The target is a J domain-containing protein from Hymenobacter, possibly a single domain of it.

Target sequence: MKEPPLQSYRARYAAFLLRWAQFSPALPKYYAALAQDRLRQKGHYGITDQQLYSLKNDGNMPDNPAIVDVLEELAKQYHPDKIRSEKDARKFLRTWEPRPGRKVQAALQAAA

Starting antibody Fv, with heavy chain (HC) and light chain (LC) each numbered sequentially: VH: QVQLVQSGAEVKKPGASVKVSCKASGYSLAISRIHWVRQAPGQGLEWIGKILTDLDLDHFNQKFEDRATLTVDRSTSTVYMELSSLRSEDTAVYYCAKSNSGYLNYWGQGTTVTVSS VL: DIQMTQSPSSLSASVGDRVTITCRTSGNIGGYLAWYQQKPGKAPKLLIYNADILEDAVPSRFSGSGSGTDYTLTISSLQPEDFATYYCQHYYRGSYTFGGGTKVEIK

Predicted structure:
Amino acid sequence: MKEPPLQSYRARYAAFLLRWAQFSPALPKYYAALAQDRLRQKGHYGITDQQLYSLKNDGNMPDNPAIVDVLEELAKQYHPDKIRSEKDARKFLRTWEPRPGRKVQAALQAAA
Amino acid sequence: QVQLVQSGAEVKKPGASVKVSCKASGYSLAISRIHWVRQAPGQGLEWIGKILTDLDLDHFNQKFEDRATLTVDRSTSTVYMELSSLRSEDTAVYYCAKSNSGYLNYWGQGTTVTVSS
Amino acid sequence: DIQMTQSPSSLSASVGDRVTITCRTSGNIGGYLAWYQQKPGKAPKLLIYNADILEDAVPSRFSGSGSGTDYTLTISSLQPEDFATYYCQHYYRGSYTFGGGTKVEIK
């Protein structure tokens, strides 16, 4: 197989997506500030609020796995009753669609 | 470039099963969804179901839920659609198609399945 | 399930004509609608997704519009290669329903 980075990315993304579907509904309000504090305590710097919003809202996998771990910890701490079981997460993922691409954004702006 | 290549035409008798393959090749940055769509002679398009290949998560049109099965062989990047208890009205061209966000932007060439007594 | 009504079922037109095809839904689909072109013996080809976004390499004479329950595909100046059958499809909340199709024939 001559595409190991693609296969490795797909496997990592699939694992991430299943975790995300479980914990994301259980994240507290203002989770970004809480996550930043905990990430700094663990020695992780340079994470932007936009990366955290993109993960929670759009299911975008971050480069730094500590971000996923911290968000999962926050979900367990604040709203453990809202964490989906693996079964419920898989049920949610069966019908979930990621947001469509923004291929022609420039053309729409030119019309304005 | 994504390519979807399907297995060849099938002739079946009523009550049999058919298994159509769809081999995907090319580059993808995200988890693929493979859909199956059929078209009876002179008729429109009918969605059968989809599978989220890296998690083996399937979802079906209720009409086919009891008869259709989707499976994945990741080692060959191949998705299989099996339709059981075939009837003459199952005669159609069966397409696989790939999507990332619900719309079907890459299509296989189609597989003709003929069911006749 | 959300029903799709595509109209007309067929039409005859001349090269250079403006052609409009409509798709109505039984419930709001939030713009999660695609348009496909299919020529005889060929797989469908995606033209437009998310109601109004043109797929790469599709000629600009094709455009989509609409929201809520009413959607249109417009071909501004029909070309000889545009004689085909056109399908709408929604992909709203885990449902993937096609319209009945519109056959566009040369007059």

All structures and binding outcomes here are computed predictions, and none has been measured in an assay.

Round 1 makes three replacements in CDR-H1: HC Ser28 to Tyr, HC Leu29 to Tyr and HC Ala30 to Gly. None of the old residues has a steady contact with the target. The variant scores above the starting design and becomes the running best. HC Tyr28 now lies against target Arg10, HC Tyr29 against target Tyr9, and the backbone of HC Gly30 hydrogen-bonds to Tyr9. LC Tyr32 also meets target Pro100. The rings probably give an idle stretch of loop a broad face for this helix, though no single replacement can take the credit.

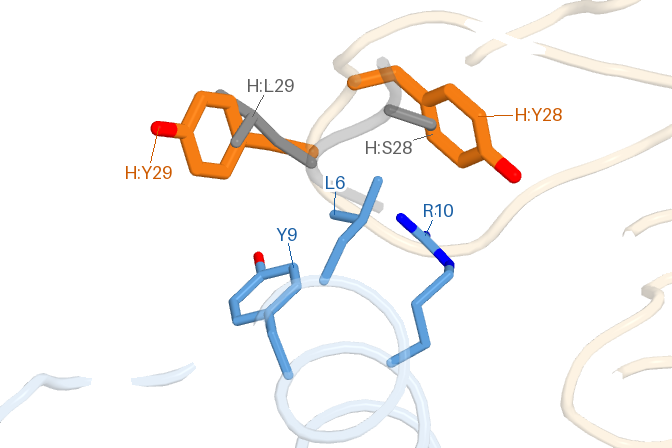
HC Leu29 to Tyr and HC Ser28 to Tyr beside target Leu6, Tyr9 and Arg10, with old side chains gray, new ones orange and target residues blue. Dashes in these pictures mark polar contacts in a single prediction; a bond that most other predictions lack is treated as absent in the text.

Round 2 changes HC Asp58 to Ala in CDR-H2, where the aspartate hydrogen-bonds through its backbone to target Arg94. The replacement is predicted to stabilize the complex and is carried forward. Alanine keeps that bond, so the carboxylate appears dispensable. HC Ile31 gains a backbone bond to target Tyr13 and contact with Trp96 and Pro98, while HC Lys50 loses its bond to Arg94 and HC Asp54 its packing against Arg10. The benefit may come from this resettling.

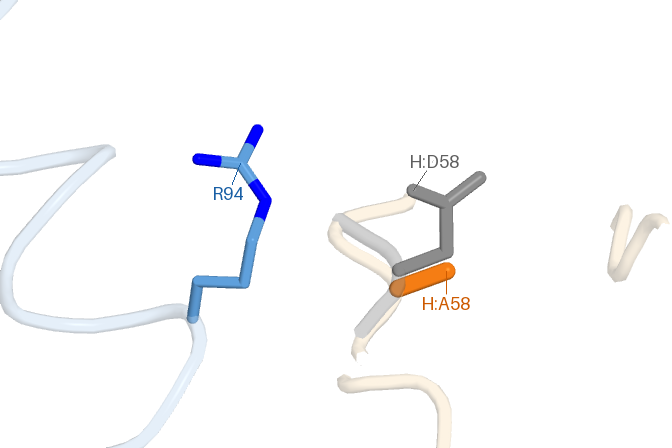
HC Asp58 to Ala beside target Arg94.

Round 3 tries HC Ile31 to Val. The isoleucine nestles against target Tyr13, Trp96 and Pro98, with a backbone bond to Tyr13. Valine is predicted to be tolerated, with no real change, and the running best stays. It touches the same residues without the backbone bond, and HC Lys50 gains contact with target Thr95. Isoleucine's extra carbon seems to add little.

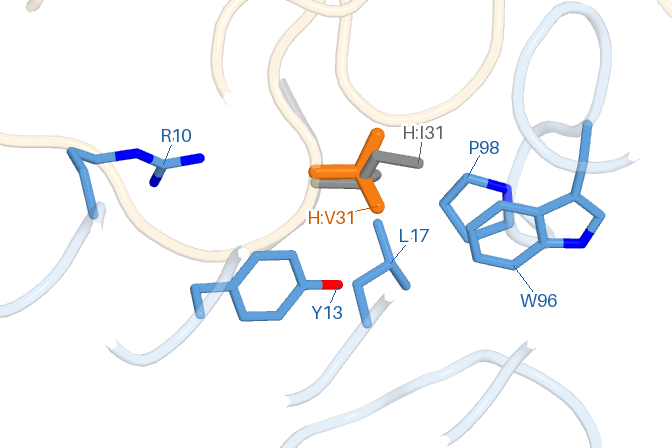
HC Ile31 to Val among target Tyr13, Trp96 and Pro98.

Round 4 combines HC Tyr28 to Ser with HC Tyr29 to Ile. The first tyrosine rests on target Arg10 and bonds to it through the backbone, and the second rests on Tyr9. This pair scores far below the running best. Both new residues only graze Arg10, the binder shifts, and HC Gly30 and HC Ile31 lose their backbone bonds to the helix. The rings likely help hold the loop where those bonds can form.

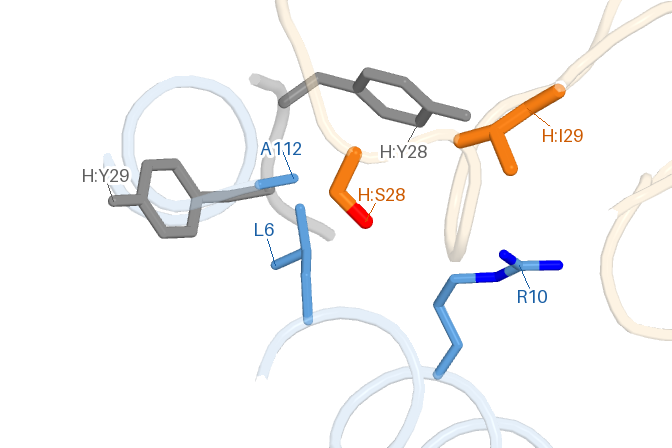
HC Tyr29 to Ile and HC Tyr28 to Ser near target Leu6 and Arg10, with the old binder laid onto the new pose.

In round 5, HC Tyr28 to Thr accompanies HC Ile31 to Val, altering the residues against target Arg10 and the Tyr13 patch. The combination is predicted to impair binding. HC Thr28 merely brushes target Leu6, HC Val31 touches Tyr13 and Leu17, and HC Leu57 loses target Leu93. Since valine alone is neutral, the likelier cause is threonine, which is too short to cover Arg10 as a ring does.

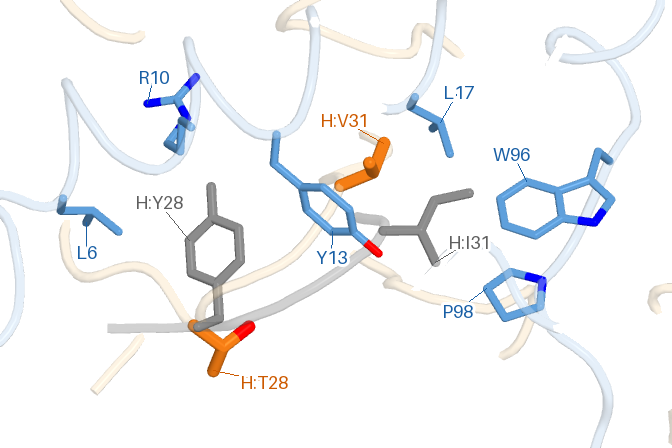
HC Ile31 to Val and HC Tyr28 to Thr near target Leu6, Arg10, Tyr13 and Leu17.

Round 6 pairs HC Arg33 to Leu with HC Leu55 to Phe. The arginine forms a salt bridge with target Glu97 and bonds to the backbone of Leu93, Arg94 and Trp96. The leucine lightly touches target Ala14, Leu17, Arg90 and Leu93. Together the replacements are predicted to be severely damaging, and no reliable complex emerges. Phenylalanine may crowd the neighboring helices, or leucine may fit position 33 poorly, but the two effects cannot be separated.

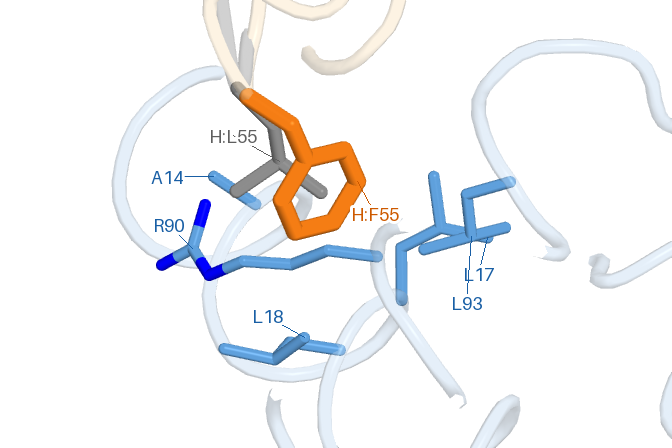
HC Leu55 to Phe near target Ala14, Leu17, Arg90 and Leu93, with the variant laid onto the earlier pose.

Round 7 introduces HC Tyr27 to Ile, HC Lys50 to Arg and LC Tyr96 to Arg. HC Tyr27 bonds to the backbone of target Pro4 and leans on Leu6. HC Lys50 bonds to the target's Thr95 backbone and pairs with Glu97, which LC Tyr96 also hydrogen-bonds. The variant scores far below the running best. Both new arginines form salt bridges with Glu97, but HC Ile27 hardly reaches Arg10, HC Tyr28 loses its packing there, and HC Gly30 loses its backbone bonds. Added charge pairing apparently fails to offset a loosened CDR-H1, and may itself crowd Glu97.

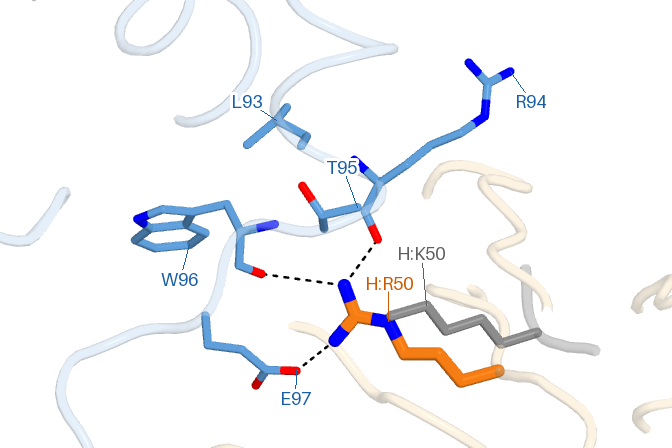
HC Lys50 to Arg beside target Arg94, Thr95, Trp96 and Glu97.

Round 8 makes the replacements HC Lys50 to Asn, HC Leu57 to Glu and LC Asn50 to Trp. The old residues respectively engage target Thr95 and Glu97, rest on Arg90, Leu93 and Arg94, and touch Pro100. The set is predicted to destabilize the complex greatly, and the binder cannot be placed with confidence. Asparagine lacks lysine's reach and charge, glutamate removes a nonpolar contact, and tryptophan adds bulk, so any of them could be responsible.

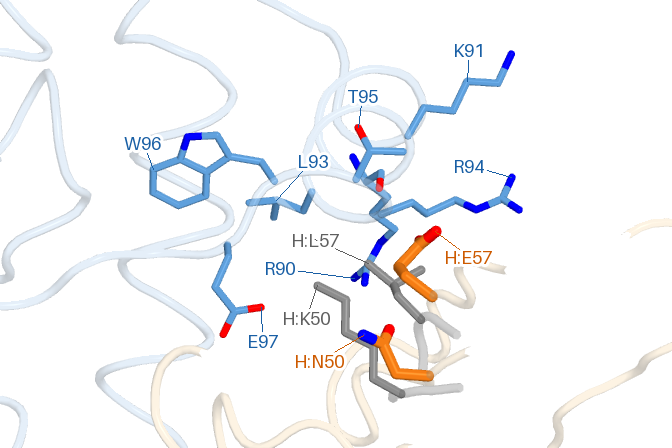
HC Leu57 to Glu and HC Lys50 to Asn near target Arg90, Leu93, Arg94 and Glu97.

Round 9 tests HC Tyr29 to Glu, against target Tyr9, with LC Tyr32 to Phe, against target Pro100. The result scores below the running best. Both new residues keep their partners, but HC Tyr27 loses target Leu6 and framework residue HC Ser75 loses a backbone bond to Gln7. Glutamate may seat the loop less well than a ring, although the missing LC hydroxyl could also matter.

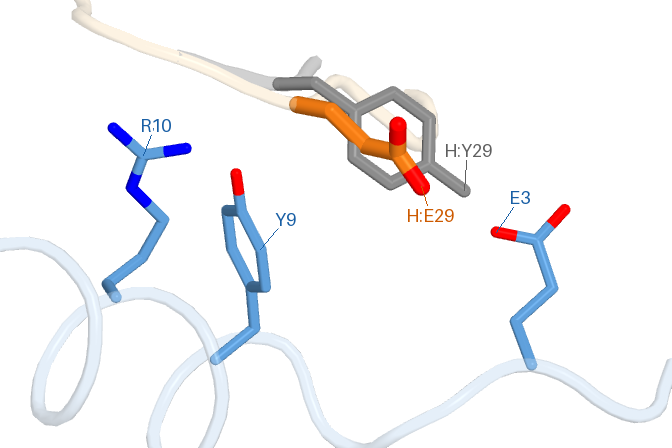
HC Tyr29 to Glu near target Glu3, Tyr9 and Arg10.

Round 10 brings HC Tyr29 to Phe, HC Ile31 to Asp and LC Leu54 to Tyr. The HC residues touch target Tyr9 and the Tyr13 patch, while the leucine has no steady contact. Predicted binding is sharply impaired. The binder moves, neither HC Phe29 nor LC Tyr54 holds the target, and HC Asp31 retains only Tyr13. HC Tyr27 and HC Gly30 also lose contacts. A charge on this nonpolar patch is a plausible cause, though it is not isolated.

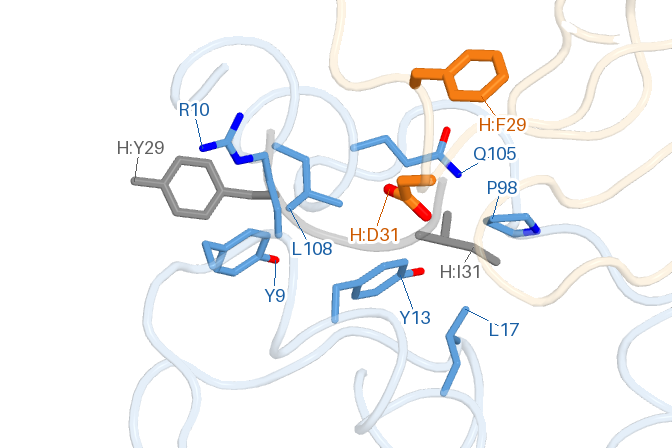
HC Ile31 to Asp and HC Tyr29 to Phe near target Tyr9, Arg10, Tyr13 and Pro98.

Round 11 joins HC Gly102 to Asn with LC Tyr32 to Phe. The CDR-H3 glycine bonds through its backbone to target Glu97, and the tyrosine sits on Pro100. The variant falls far below the running best and yields no dependable arrangement. Because LC Phe32 still reaches Pro100 in round 9, suspicion falls on the asparagine, in a loop that may need glycine's small size or flexibility.

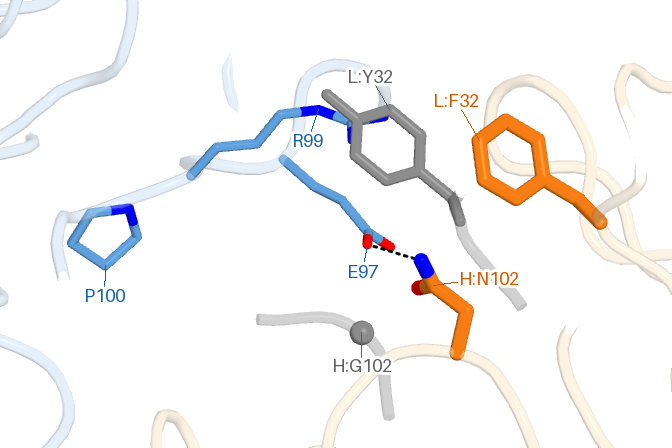
HC Gly102 to Asn and LC Tyr32 to Phe near target Glu97, Arg99 and Pro100.

Round 12 takes HC Tyr28 to Ser and HC Ile31 to Trp, again at target Arg10 and the Tyr13 patch. The pair is predicted to be highly damaging. Tryptophan keeps Tyr13, Trp96 and Pro98, but serine only skims Leu6 and Arg10. The binder shifts, costing HC Tyr27 its hold on Leu6 and HC Gly30 its backbone bonds. Both the lost ring and the added bulk could unseat the loop.

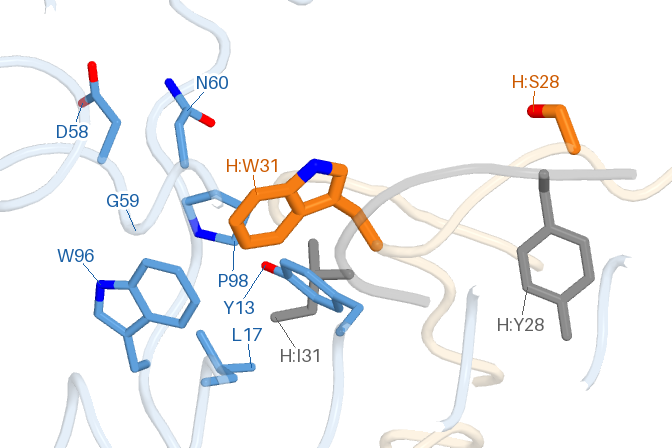
HC Ile31 to Trp and HC Tyr28 to Ser, with target Tyr13, Leu17, Trp96 and Pro98.

Round 13 changes only HC Leu52 to Asn, a CDR-H2 position resting on target Leu17. This is predicted to destabilize the complex severely, leaving no trustworthy placement. The leucine pair probably forms an important hydrophobic contact that a polar amide of similar size cannot supply.

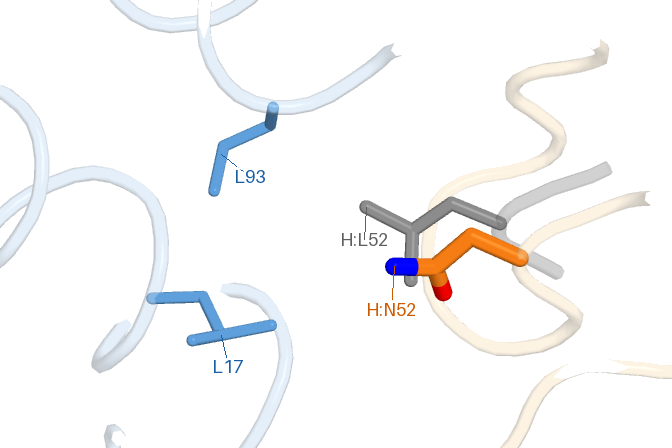
HC Leu52 to Asn beside target Leu17 and Leu93.

Round 14 tries HC Ile31 to Phe and HC Leu52 to Phe, at the target's Tyr13 patch and Leu17. It scores far below the running best. HC Phe52 still touches Leu17, but HC Phe31 has no steady partner, and the displaced binder loses contacts at HC Tyr27 and HC Gly30. Rings may be too bulky for one or both sites.

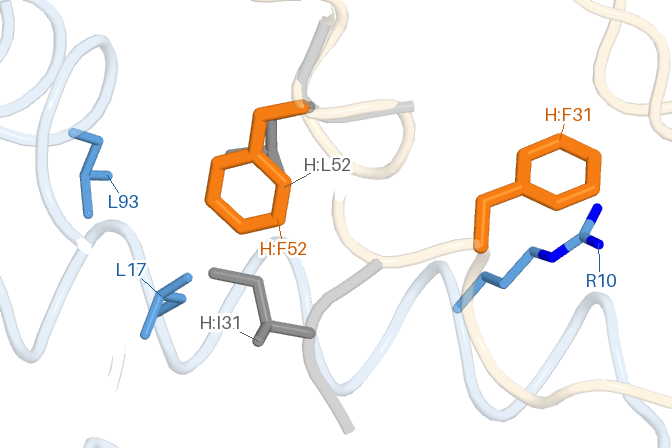
HC Ile31 to Phe and HC Leu52 to Phe near target Arg10, Leu17 and Leu93, with the old binder laid onto the new pose.

Round 15 makes the single replacement HC Ile31 to Leu, against target Tyr13, Trp96 and Pro98. The isomer is predicted to impair binding greatly. It retains those neighbors and adds Leu17, yet the binder shifts, and the backbone bonds of positions 30 and 31 disappear along with the contact between HC Tyr27 and Leu6. Shape seems decisive: isoleucine and valine branch at the beta carbon, which may set the loop's conformation, whereas leucine branches farther out.

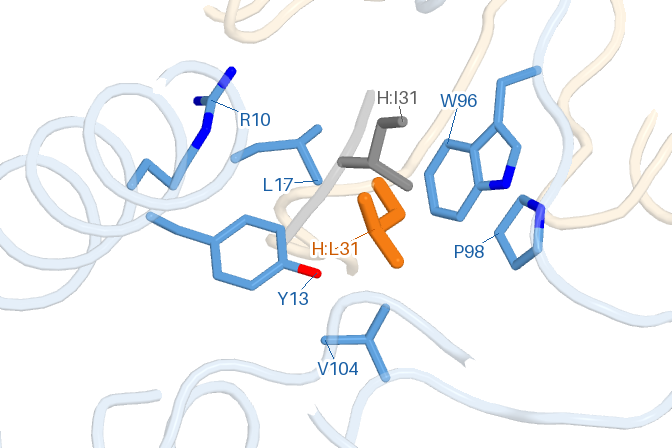
HC Ile31 to Leu among target Tyr13, Leu17, Trp96 and Pro98.

Round 16 combines HC Tyr27 to Phe with HC Tyr28 to Arg. These tyrosines hold target Pro4, Leu6 and Arg10. The variant scores far below the running best. Phenylalanine, with no hydroxyl for the Pro4 backbone, only grazes Leu6, and arginine turns to a salt bridge with target Glu3. The binder moves, HC Gly30 loses Tyr9, and HC Ile31 loses Trp96 and its bond to Tyr13. The new charge pair apparently cannot replace the loop's original fit.

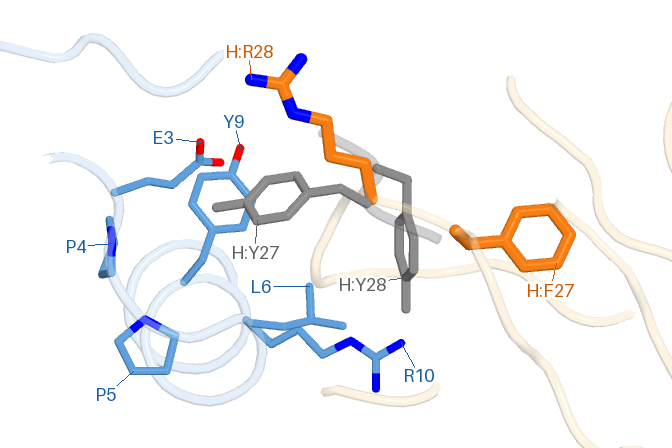
HC Tyr28 to Arg and HC Tyr27 to Phe near target Glu3, Pro4, Leu6 and Arg10.

Round 17 pairs HC Ile31 to Val, on the Tyr13 patch, with HC Arg33 to Ile, where arginine bridges to target Glu97 and bonds to the nearby backbone. The pair is predicted to be advantageous and becomes the running best. Valine keeps the patch and the Tyr13 bond, and isoleucine lies against Glu97. HC Lys50 gains target Thr95 and a bond to the Trp96 backbone, while HC Ser99 bonds to Glu97. Valine alone is neutral, so HC Ile33 probably drives the gain, perhaps by making room for these polar partners. Losing arginine is therefore unlikely to explain round 6 by itself.

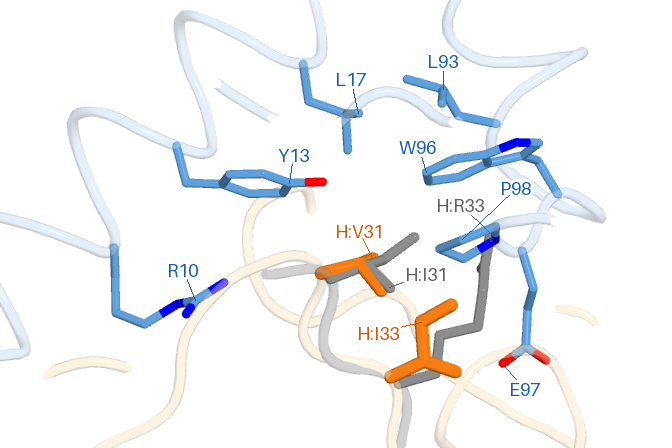
HC Ile31 to Val and HC Arg33 to Ile near target Tyr13, Trp96, Glu97 and Pro98.

The best design overall scores far above the start and has a confidently predicted interface. It carries HC Tyr28, Tyr29, Gly30, Val31, Ile33 and Ala58.

Its sequence: VH: QVQLVQSGAEVKKPGASVKVSCKASGYYYGVSIIHWVRQAPGQGLEWIGKILTDLDLAHFNQKFEDRATLTVDRSTSTVYMELSSLRSEDTAVYYCAKSNSGYLNYWGQGTTVTVSS VL: DIQMTQSPSSLSASVGDRVTITCRTSGNIGGYLAWYQQKPGKAPKLLIYNADILEDAVPSRFSGSGSGTDYTLTISSLQPEDFATYYCQHYYRGSYTFGGGTKVEIK

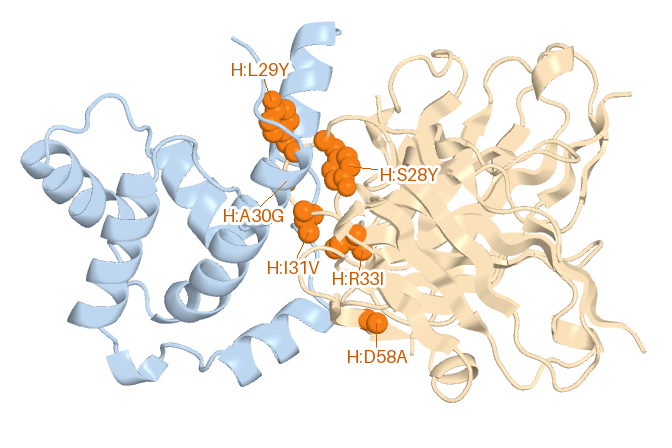
The whole final complex, with the target pale blue, the binder pale orange and side chains that differ from the start as orange spheres.

The predictions favor a CDR-H1 seated closely along the target from Glu3 to Tyr13, with tyrosines at HC 27, 28 and 29 and backbone bonds from HC Gly30. Valine or isoleucine suits HC 31, against target Tyr13, Trp96 and Pro98. In CDR-H2, they favor leucine at HC 52 against target Leu17 and alanine over aspartate at HC 58. HC Leu57 and HC Lys50, changed only in combinations, are prudent to keep.

Target Glu97 appears well served by HC Ile33 alongside hydrogen bonds from HC His35, Ser99, Gly102 and LC Tyr96, without a salt bridge. The predictions argue most directly against leucine at HC 31 and asparagine at HC 52. From combined replacements, they also discourage bulk or charge at HC 31, a side chain at HC 102, and giving up the CDR-H1 tyrosines, even in exchange for new charge pairs.